Designing a minibinder against the bacterial flagellar protein FliJ

Target sequence: MTKKGFQLDQVLNFRKEMEKMRKIDFAAAKYELDGANEQLARAESAMRRLSEELREKQIDGISANDLQLYANFSRKKREQIIDQRQEVVALERKVVEKRETLLTAAKDKKVLEAFKERKVQAMKRDAAERELHFLDEISIQKKGHGKR

Starting binder sequence: SDEEPDEGLTFAERIARLMRADSEAAAAKVERFAISQRLKPLAKRIAEGGGEEPVEEAWRLLQ

In silico complex, binder last:
Amino acid sequence: MTKKGFQLDQVLNFRKEMEKMRKIDFAAAKYELDGANEQLARAESAMRRLSEELREKQIDGISANDLQLYANFSRKKREQIIDQRQEVVALERKVVEKRETLLTAAKDKKVLEAFKERKVQAMKRDAAERELHFLDEISIQKKGHGKR
Amino acid sequence: SDEEPDEGLTFAERIARLMRADSEAAAAKVERFAISQRLKPLAKRIAEGGGEEPVEEAWRLLQ
Repeated sequence: MTKKGFQLDQVLNFRKEMEKMRKIDFAAAKYELDGANEQLARAESAMRRLSEELREKQIDGISANDLQLYANFSRKKREQIIDQRQEVVALERKVVEKRETLLTAAKDKKVLEAFKERKVQAMKRDAAERELHFLDEISIQKKGHGKR
Repeated sequence: SDEEPDEGLTFAERIARLMRADSEAAAAKVERFAISQRLKPLAKRIAEGGGEEPVEEAWRLLQ
């Protein structure tokens, strides 16, 4: 292994480690987004259930106290859902950003892998060509040896 | 995961149960943030060439 080949391997290893780090970054962002989506879904379900219960209660008659409780909780929950939706949008953007960073790291690694492979194949071809030249020279030298 | 039954609850008691669920959701959000903070030093170790150990630990935290 030449000194330049060793330096190429060091750079390739660095790019492999960067790709691993970017995979973790992307997975962490997805983890956050998935949790936020679940939390939002629970909040929206709670509002649907509360609204259904209010409609049923109105048929039988609702007290002023119960109506006030509904109004207060409904207003607070709606504000929470608005904030949670904004958080989901922000986390979706973060996931897209981390995905792009990962794709860039993967591409950078693959470019260097392709370069290394071309170098290896070129070295193999050069070695095979030198061996063929050597064998031809032995053959020529053999013919000339018989003179003398 | 399991929902508690609503049978026999007053309207006020149902609202109080929904408020308790909000507290549990807030705790889950804090837990997710804590996991994200534990990942930062692991990412730094990976960038510094820390081998496979910090990568494996990061994946365990995300399981």

All structures and binding effects described here are computed predictions, not laboratory measurements.

1. Is the L62W variant predicted to retain, exceed or fall short of the binding of the starting design? It falls short. Binder Leu62, near the end of helix 2, rests against target Ala27, Ala28 and Tyr31. With tryptophan there, the binder cannot be placed reliably on the target, so its new contacts are unknown. The large ring may be too bulky for this patch. The starting design remains the incumbent, meaning the best design so far.

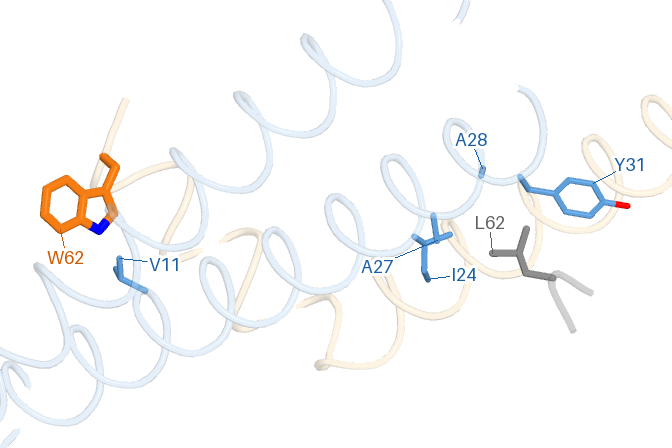
L62W laid onto the earlier design's pose near target Ala27, Ala28 and Tyr31, with the old side chain gray, the new one orange and target residues blue. The close-ups each come from a single predicted structure, whose polar contacts are dashed; the description keeps to bonds found in a majority of the models.

2. Is the A26E variant predicted to be the better binder here? Yes, and it becomes the incumbent. Position 26, in binder helix 1, only grazes target Gln39, whether it holds alanine or glutamate. Elsewhere, binder Ser36 gains packing against target Glu32 and binder Ile46 against target Lys20, while binder Leu62 loses target Ala28. The benefit may be indirect, since the glutamate's own contacts do not explain it.

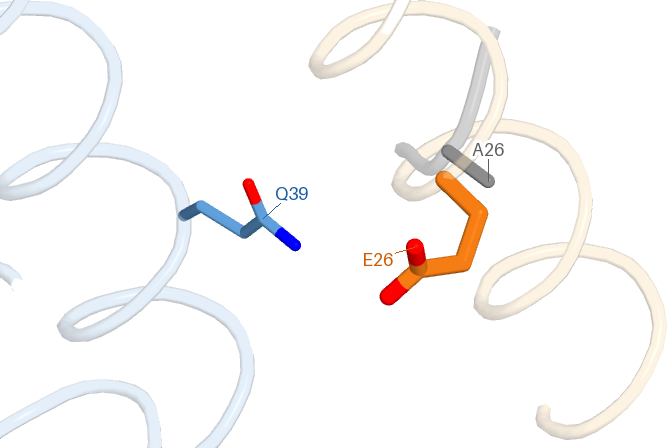
A26E beside target Gln39.

3. Is I46A expected to harm binding? No, it is predicted to help, and it is carried forward. In helix 1, binder Ile46 lies against target Lys20 and Met21, whereas alanine touches only Lys20. In exchange, binder Ala43 now meets target Ile24, and binder Val55 meets target Lys20. A small nonpolar side chain here probably lets both binder helices settle more closely against the target.

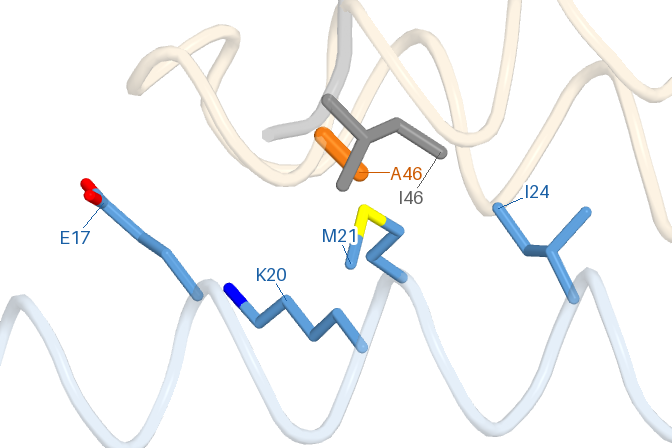
I46A with target Glu17, Lys20, Met21 and Ile24.

4. What consequence does L42F have for binding? Predicted binding becomes weaker, so leucine stays. Binder Leu42, in helix 1, makes only glancing contact with target Ile24, and phenylalanine does no more. The rigid ring may fit less well within the binder itself, but the interface shows no clear cause.

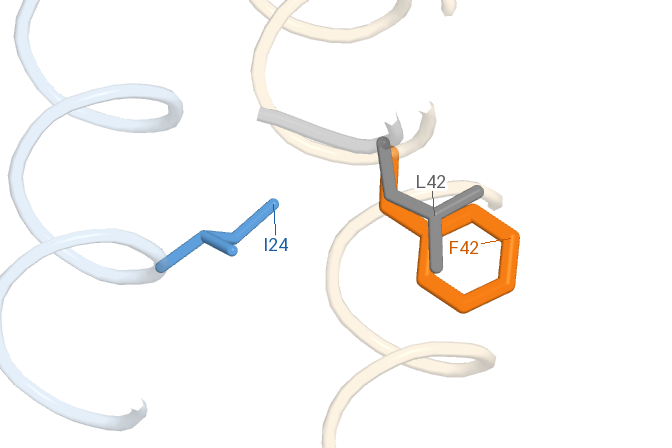
L42F beside target Ile24.

5. Is the P54L version a better binder than the incumbent? No, it is predicted to be far poorer and is dropped. Early in binder helix 2, proline and leucine alike just brush target Ile24. Nearby, however, binder Glu52 loses its salt bridge to target Lys20, which takes a hydrogen bond from the backbone of binder Gly50. Proline restricts the backbone, so it may hold the start of the helix in a shape that supports the charge pair.

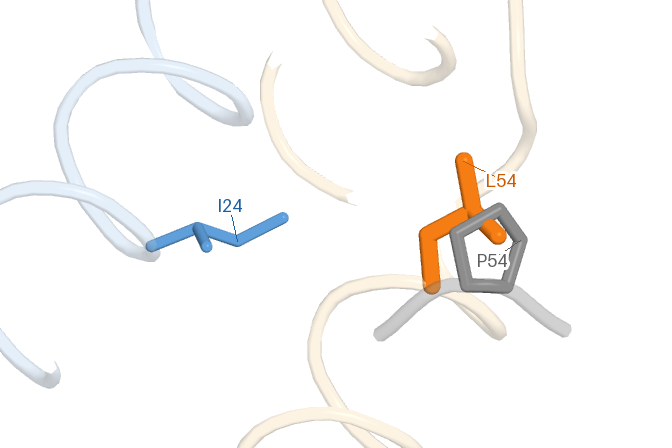
P54L beside target Ile24.

6. Does the A12S variant retain, exceed or fall short of the incumbent's binding? It is predicted to retain it, and the incumbent stands. Binder position 12, in helix 1, scarcely reaches target Asp66 and Leu69 with either side chain. An added hydroxyl at this edge of the interface seems to make little difference.

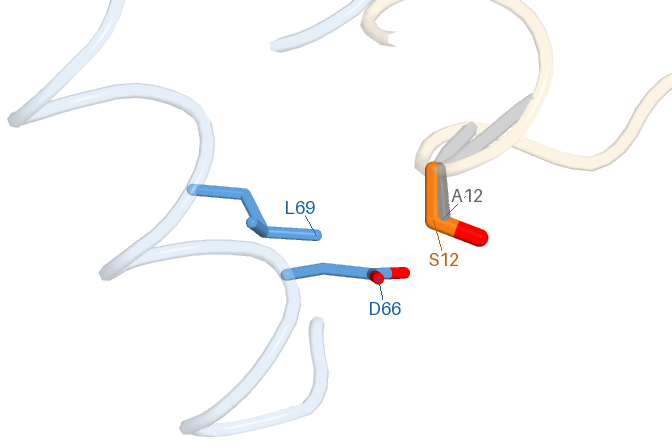
A12S near target Asp66 and Leu69.

7. Is the A46N variant predicted to be the better binder? No, it is predicted to be far worse, and alanine is kept. Binder Ala46 sits against target Lys20, but the asparagine variant yields no dependable model of the complex. Alanine has now outperformed both isoleucine and asparagine, which suggests that this spot in helix 1 has little room for a larger side chain, polar or not.

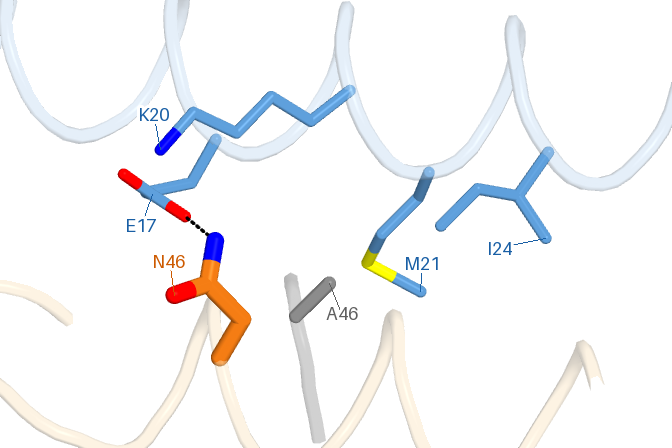
A46N with target Glu17, Lys20, Met21 and Ile24.

8. Is E52G deleterious to binding? Yes, it is predicted to be severely so, and glutamate stays. Binder Glu52, at the start of helix 2, forms a salt bridge with target Lys20, while glycine merely skims target Glu17. Binder Ser36, Leu39 and Ala43 also lose their packing on target Glu32, Ala28 and Ile24, respectively. New contacts from binder Leu18 to target Ala46 and from binder Leu62 to target Ala28 do not compensate. Both the missing charge and glycine's flexibility may unsettle this region.

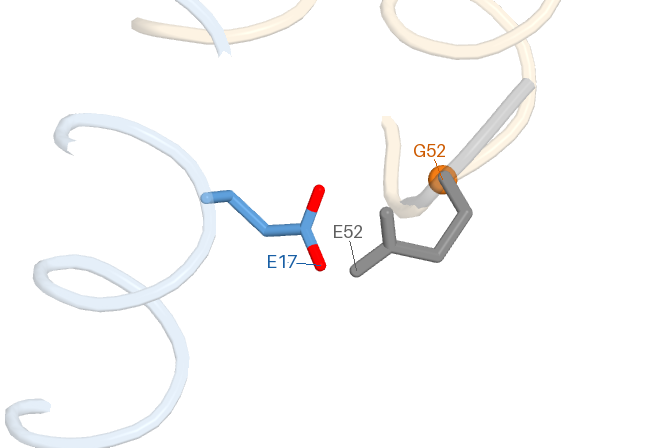
E52G near target Glu17, with the old binder laid onto the new pose.

9. What does S36V do to binding? Predicted binding becomes stronger, and this variant is the new incumbent. Binder Ser36, in helix 1, both hydrogen-bonds to target Glu32 and packs against it. Valine gives up the hydrogen bond and keeps the packing. Its branched hydrocarbon probably covers the carbon stem of the glutamate better, and a surface hydrogen bond, which competes with water, is often worth little.

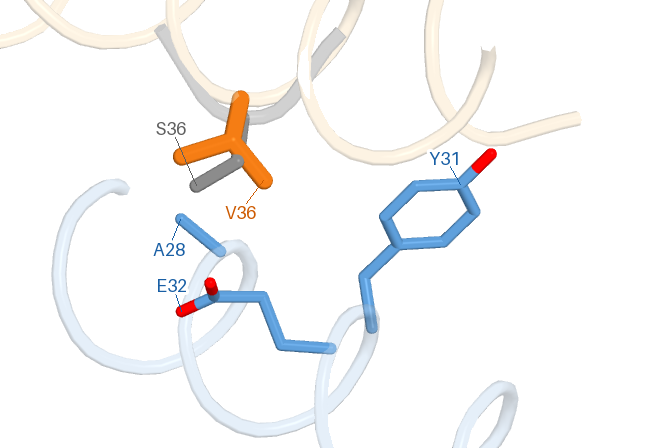
S36V with target Ala28, Tyr31 and Glu32.

10. Does the R32H version bind better than the incumbent? No, its computed binding is poorer, so arginine is kept. In helix 1, binder Arg32 lies along target Tyr31 and Gly35 and hydrogen-bonds to target Gln39. The shorter histidine keeps the packing but not that bond. Among other shifts, binder Lys29 loses its salt bridge to target Glu87 and binder Phe11 loses target Leu50, although binder Leu18 gains target Arg49 and binder Val36 gains target Tyr31. Arginine's reach may help to seat the whole helix.

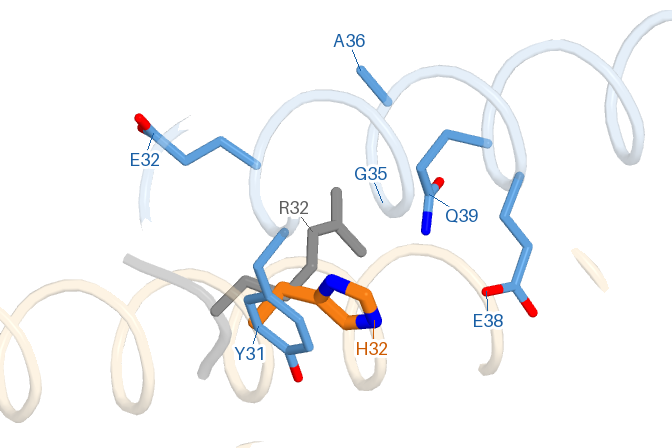
R32H with target Tyr31, Glu32, Gly35 and Gln39.

11. Does the D22Q variant match, exceed or fall short of the incumbent's binding? It roughly matches it in the prediction and is not adopted. Binder Asp22, in helix 1, makes a salt bridge with target Lys77, and glutamine replaces this with a hydrogen bond to the same lysine. A neutral polar partner appears to serve about as well as a charged one.

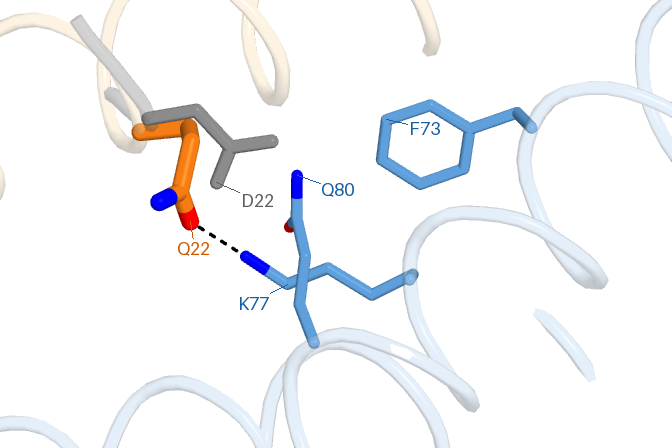
D22Q with target Phe73, Lys77 and Gln80.

12. Is the D22E variant predicted to be the better binder? No, it is predicted to be comparable, and binder Asp22 stays. The longer glutamate preserves the salt bridge to target Lys77, packs against that lysine and adds a hydrogen bond to target Gln80. The cost of ordering a more flexible side chain may cancel the value of these extra contacts.

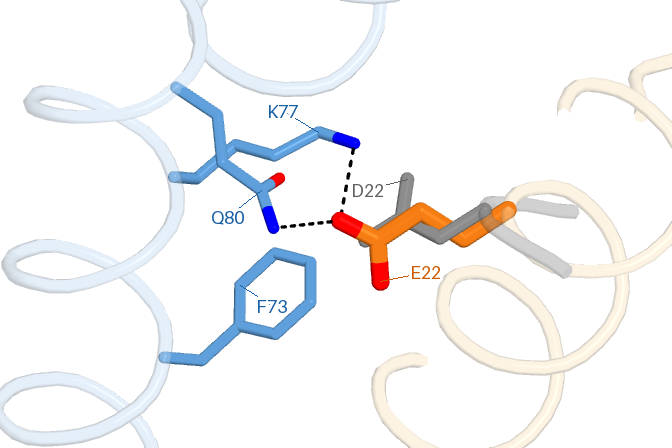
D22E with target Phe73, Lys77 and Gln80.

13. Is V36G harmful to binding? Yes, the predicted loss is large, and valine is kept. Binder Val36 leans on target Glu32, whereas glycine makes no lasting contact with the target. Glycine also tends to destabilize helices. The order at this position, valine over serine over glycine, is consistent with a need for enough side chain to pack against the glutamate.

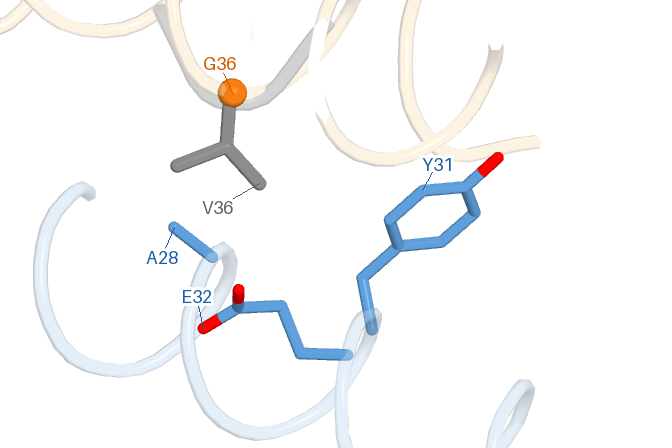
V36G with target Ala28, Tyr31 and Glu32.

14. What consequence does F11E have for binding? Modelled binding becomes weaker, and the incumbent stands. Binder Phe11, early in helix 1, nestles among target Leu50, Glu53, Leu54, Lys57, Asp66 and Tyr70. Glutamate keeps only Lys57 and Asp66, and binder Ile15 also loses target Leu50. A charged side chain is probably a poor substitute for an aromatic ring against the target's leucines and tyrosine.

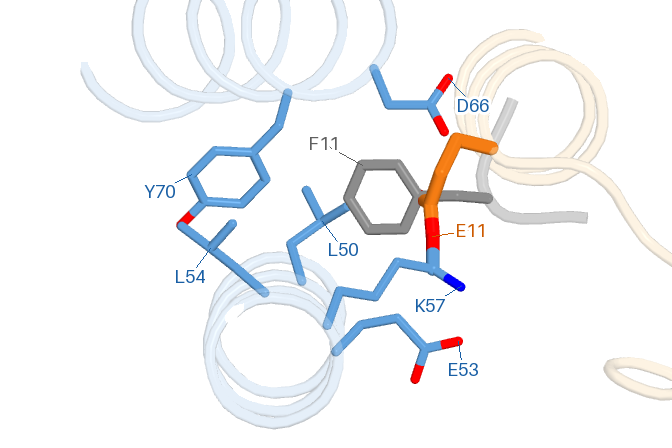
F11E among target Leu50, Glu53, Leu54, Lys57, Asp66 and Tyr70.

15. Is the F11D version a better binder than the incumbent? No, it is predicted to be poorer, so binder Phe11 remains. Aspartate touches target Lys57, Asp66 and Tyr70, forming a salt bridge with the lysine and a hydrogen bond with the tyrosine, but it brings a like charge close to Asp66. The ring's contacts with target Leu50, Glu53 and Leu54 disappear, as does the packing of binder Arg14 on target Glu53 and of binder Ile15 on target Leu50. With both acids, lost nonpolar packing is the likely common cause.

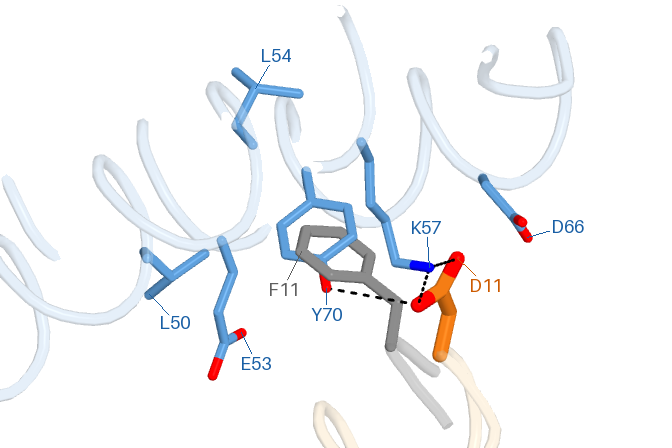
F11D among target Leu50, Glu53, Leu54, Lys57, Asp66 and Tyr70.

16. Does the G49M variant retain, exceed or fall short of the incumbent's binding? It is predicted to fall far short and is set aside. Binder Gly49, in the loop between the helices, lightly touches target Glu17, and methionine finds no stable partner on the target. So small a change in contacts does not explain the loss. The turn may need backbone angles that glycine adopts more easily.

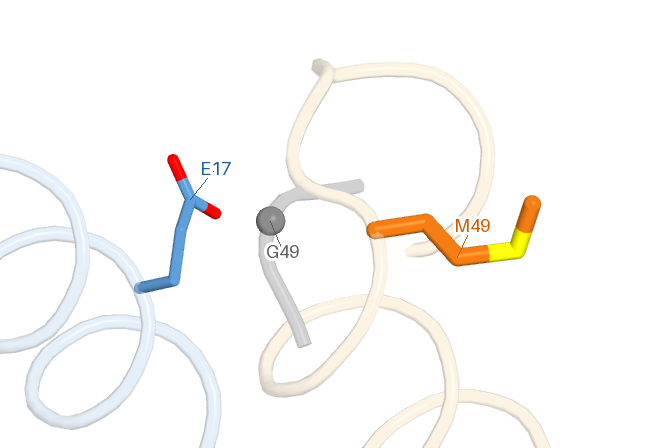
G49M near target Glu17.

The best design overall carries A26E, I46A and S36V. It is predicted to bind far better than the starting design, and its interface is modelled with confidence.

Final binder sequence: SDEEPDEGLTFAERIARLMRADSEAEAAKVERFAIVQRLKPLAKRAAEGGGEEPVEEAWRLLQ

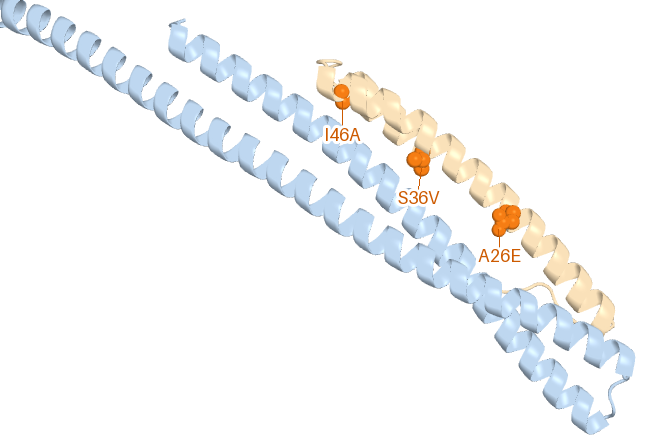
The whole final complex, with the target pale blue, the binder pale orange and the side chains changed by A26E, S36V and I46A as orange spheres.

The predictions favor a binder that lays nonpolar side chains along the FliJ helices. At one end, binder Phe11, Ile15, Leu18 and Met19 cover the patch around target Leu50, Leu69, Tyr70 and Phe73, and position 11 prefers its aromatic ring to either acid. In the middle, the long binder Arg32 spans target Tyr31 to Gln39, and the compact, nonpolar binder Val36 meets target Glu32. At the other end, the favored arrangement has a small alanine at binder position 46 and a glutamate at 52, both against target Lys20, and a leucine at 62 against target Ala27 and Tyr31.

Binder Glu26, Gly49 and Pro54 are also favored despite hardly touching the target, the latter two perhaps because they shape the turn into helix 2. Binder position 22 accepts aspartate, glutamate or glutamine opposite target Lys77, and position 12 accepts alanine or serine. The predictions argue against extra bulk at binder positions 42, 46 and 62, histidine at 32, glycine at 36 or 52, and trading nonpolar packing at 11 for new polar bonds.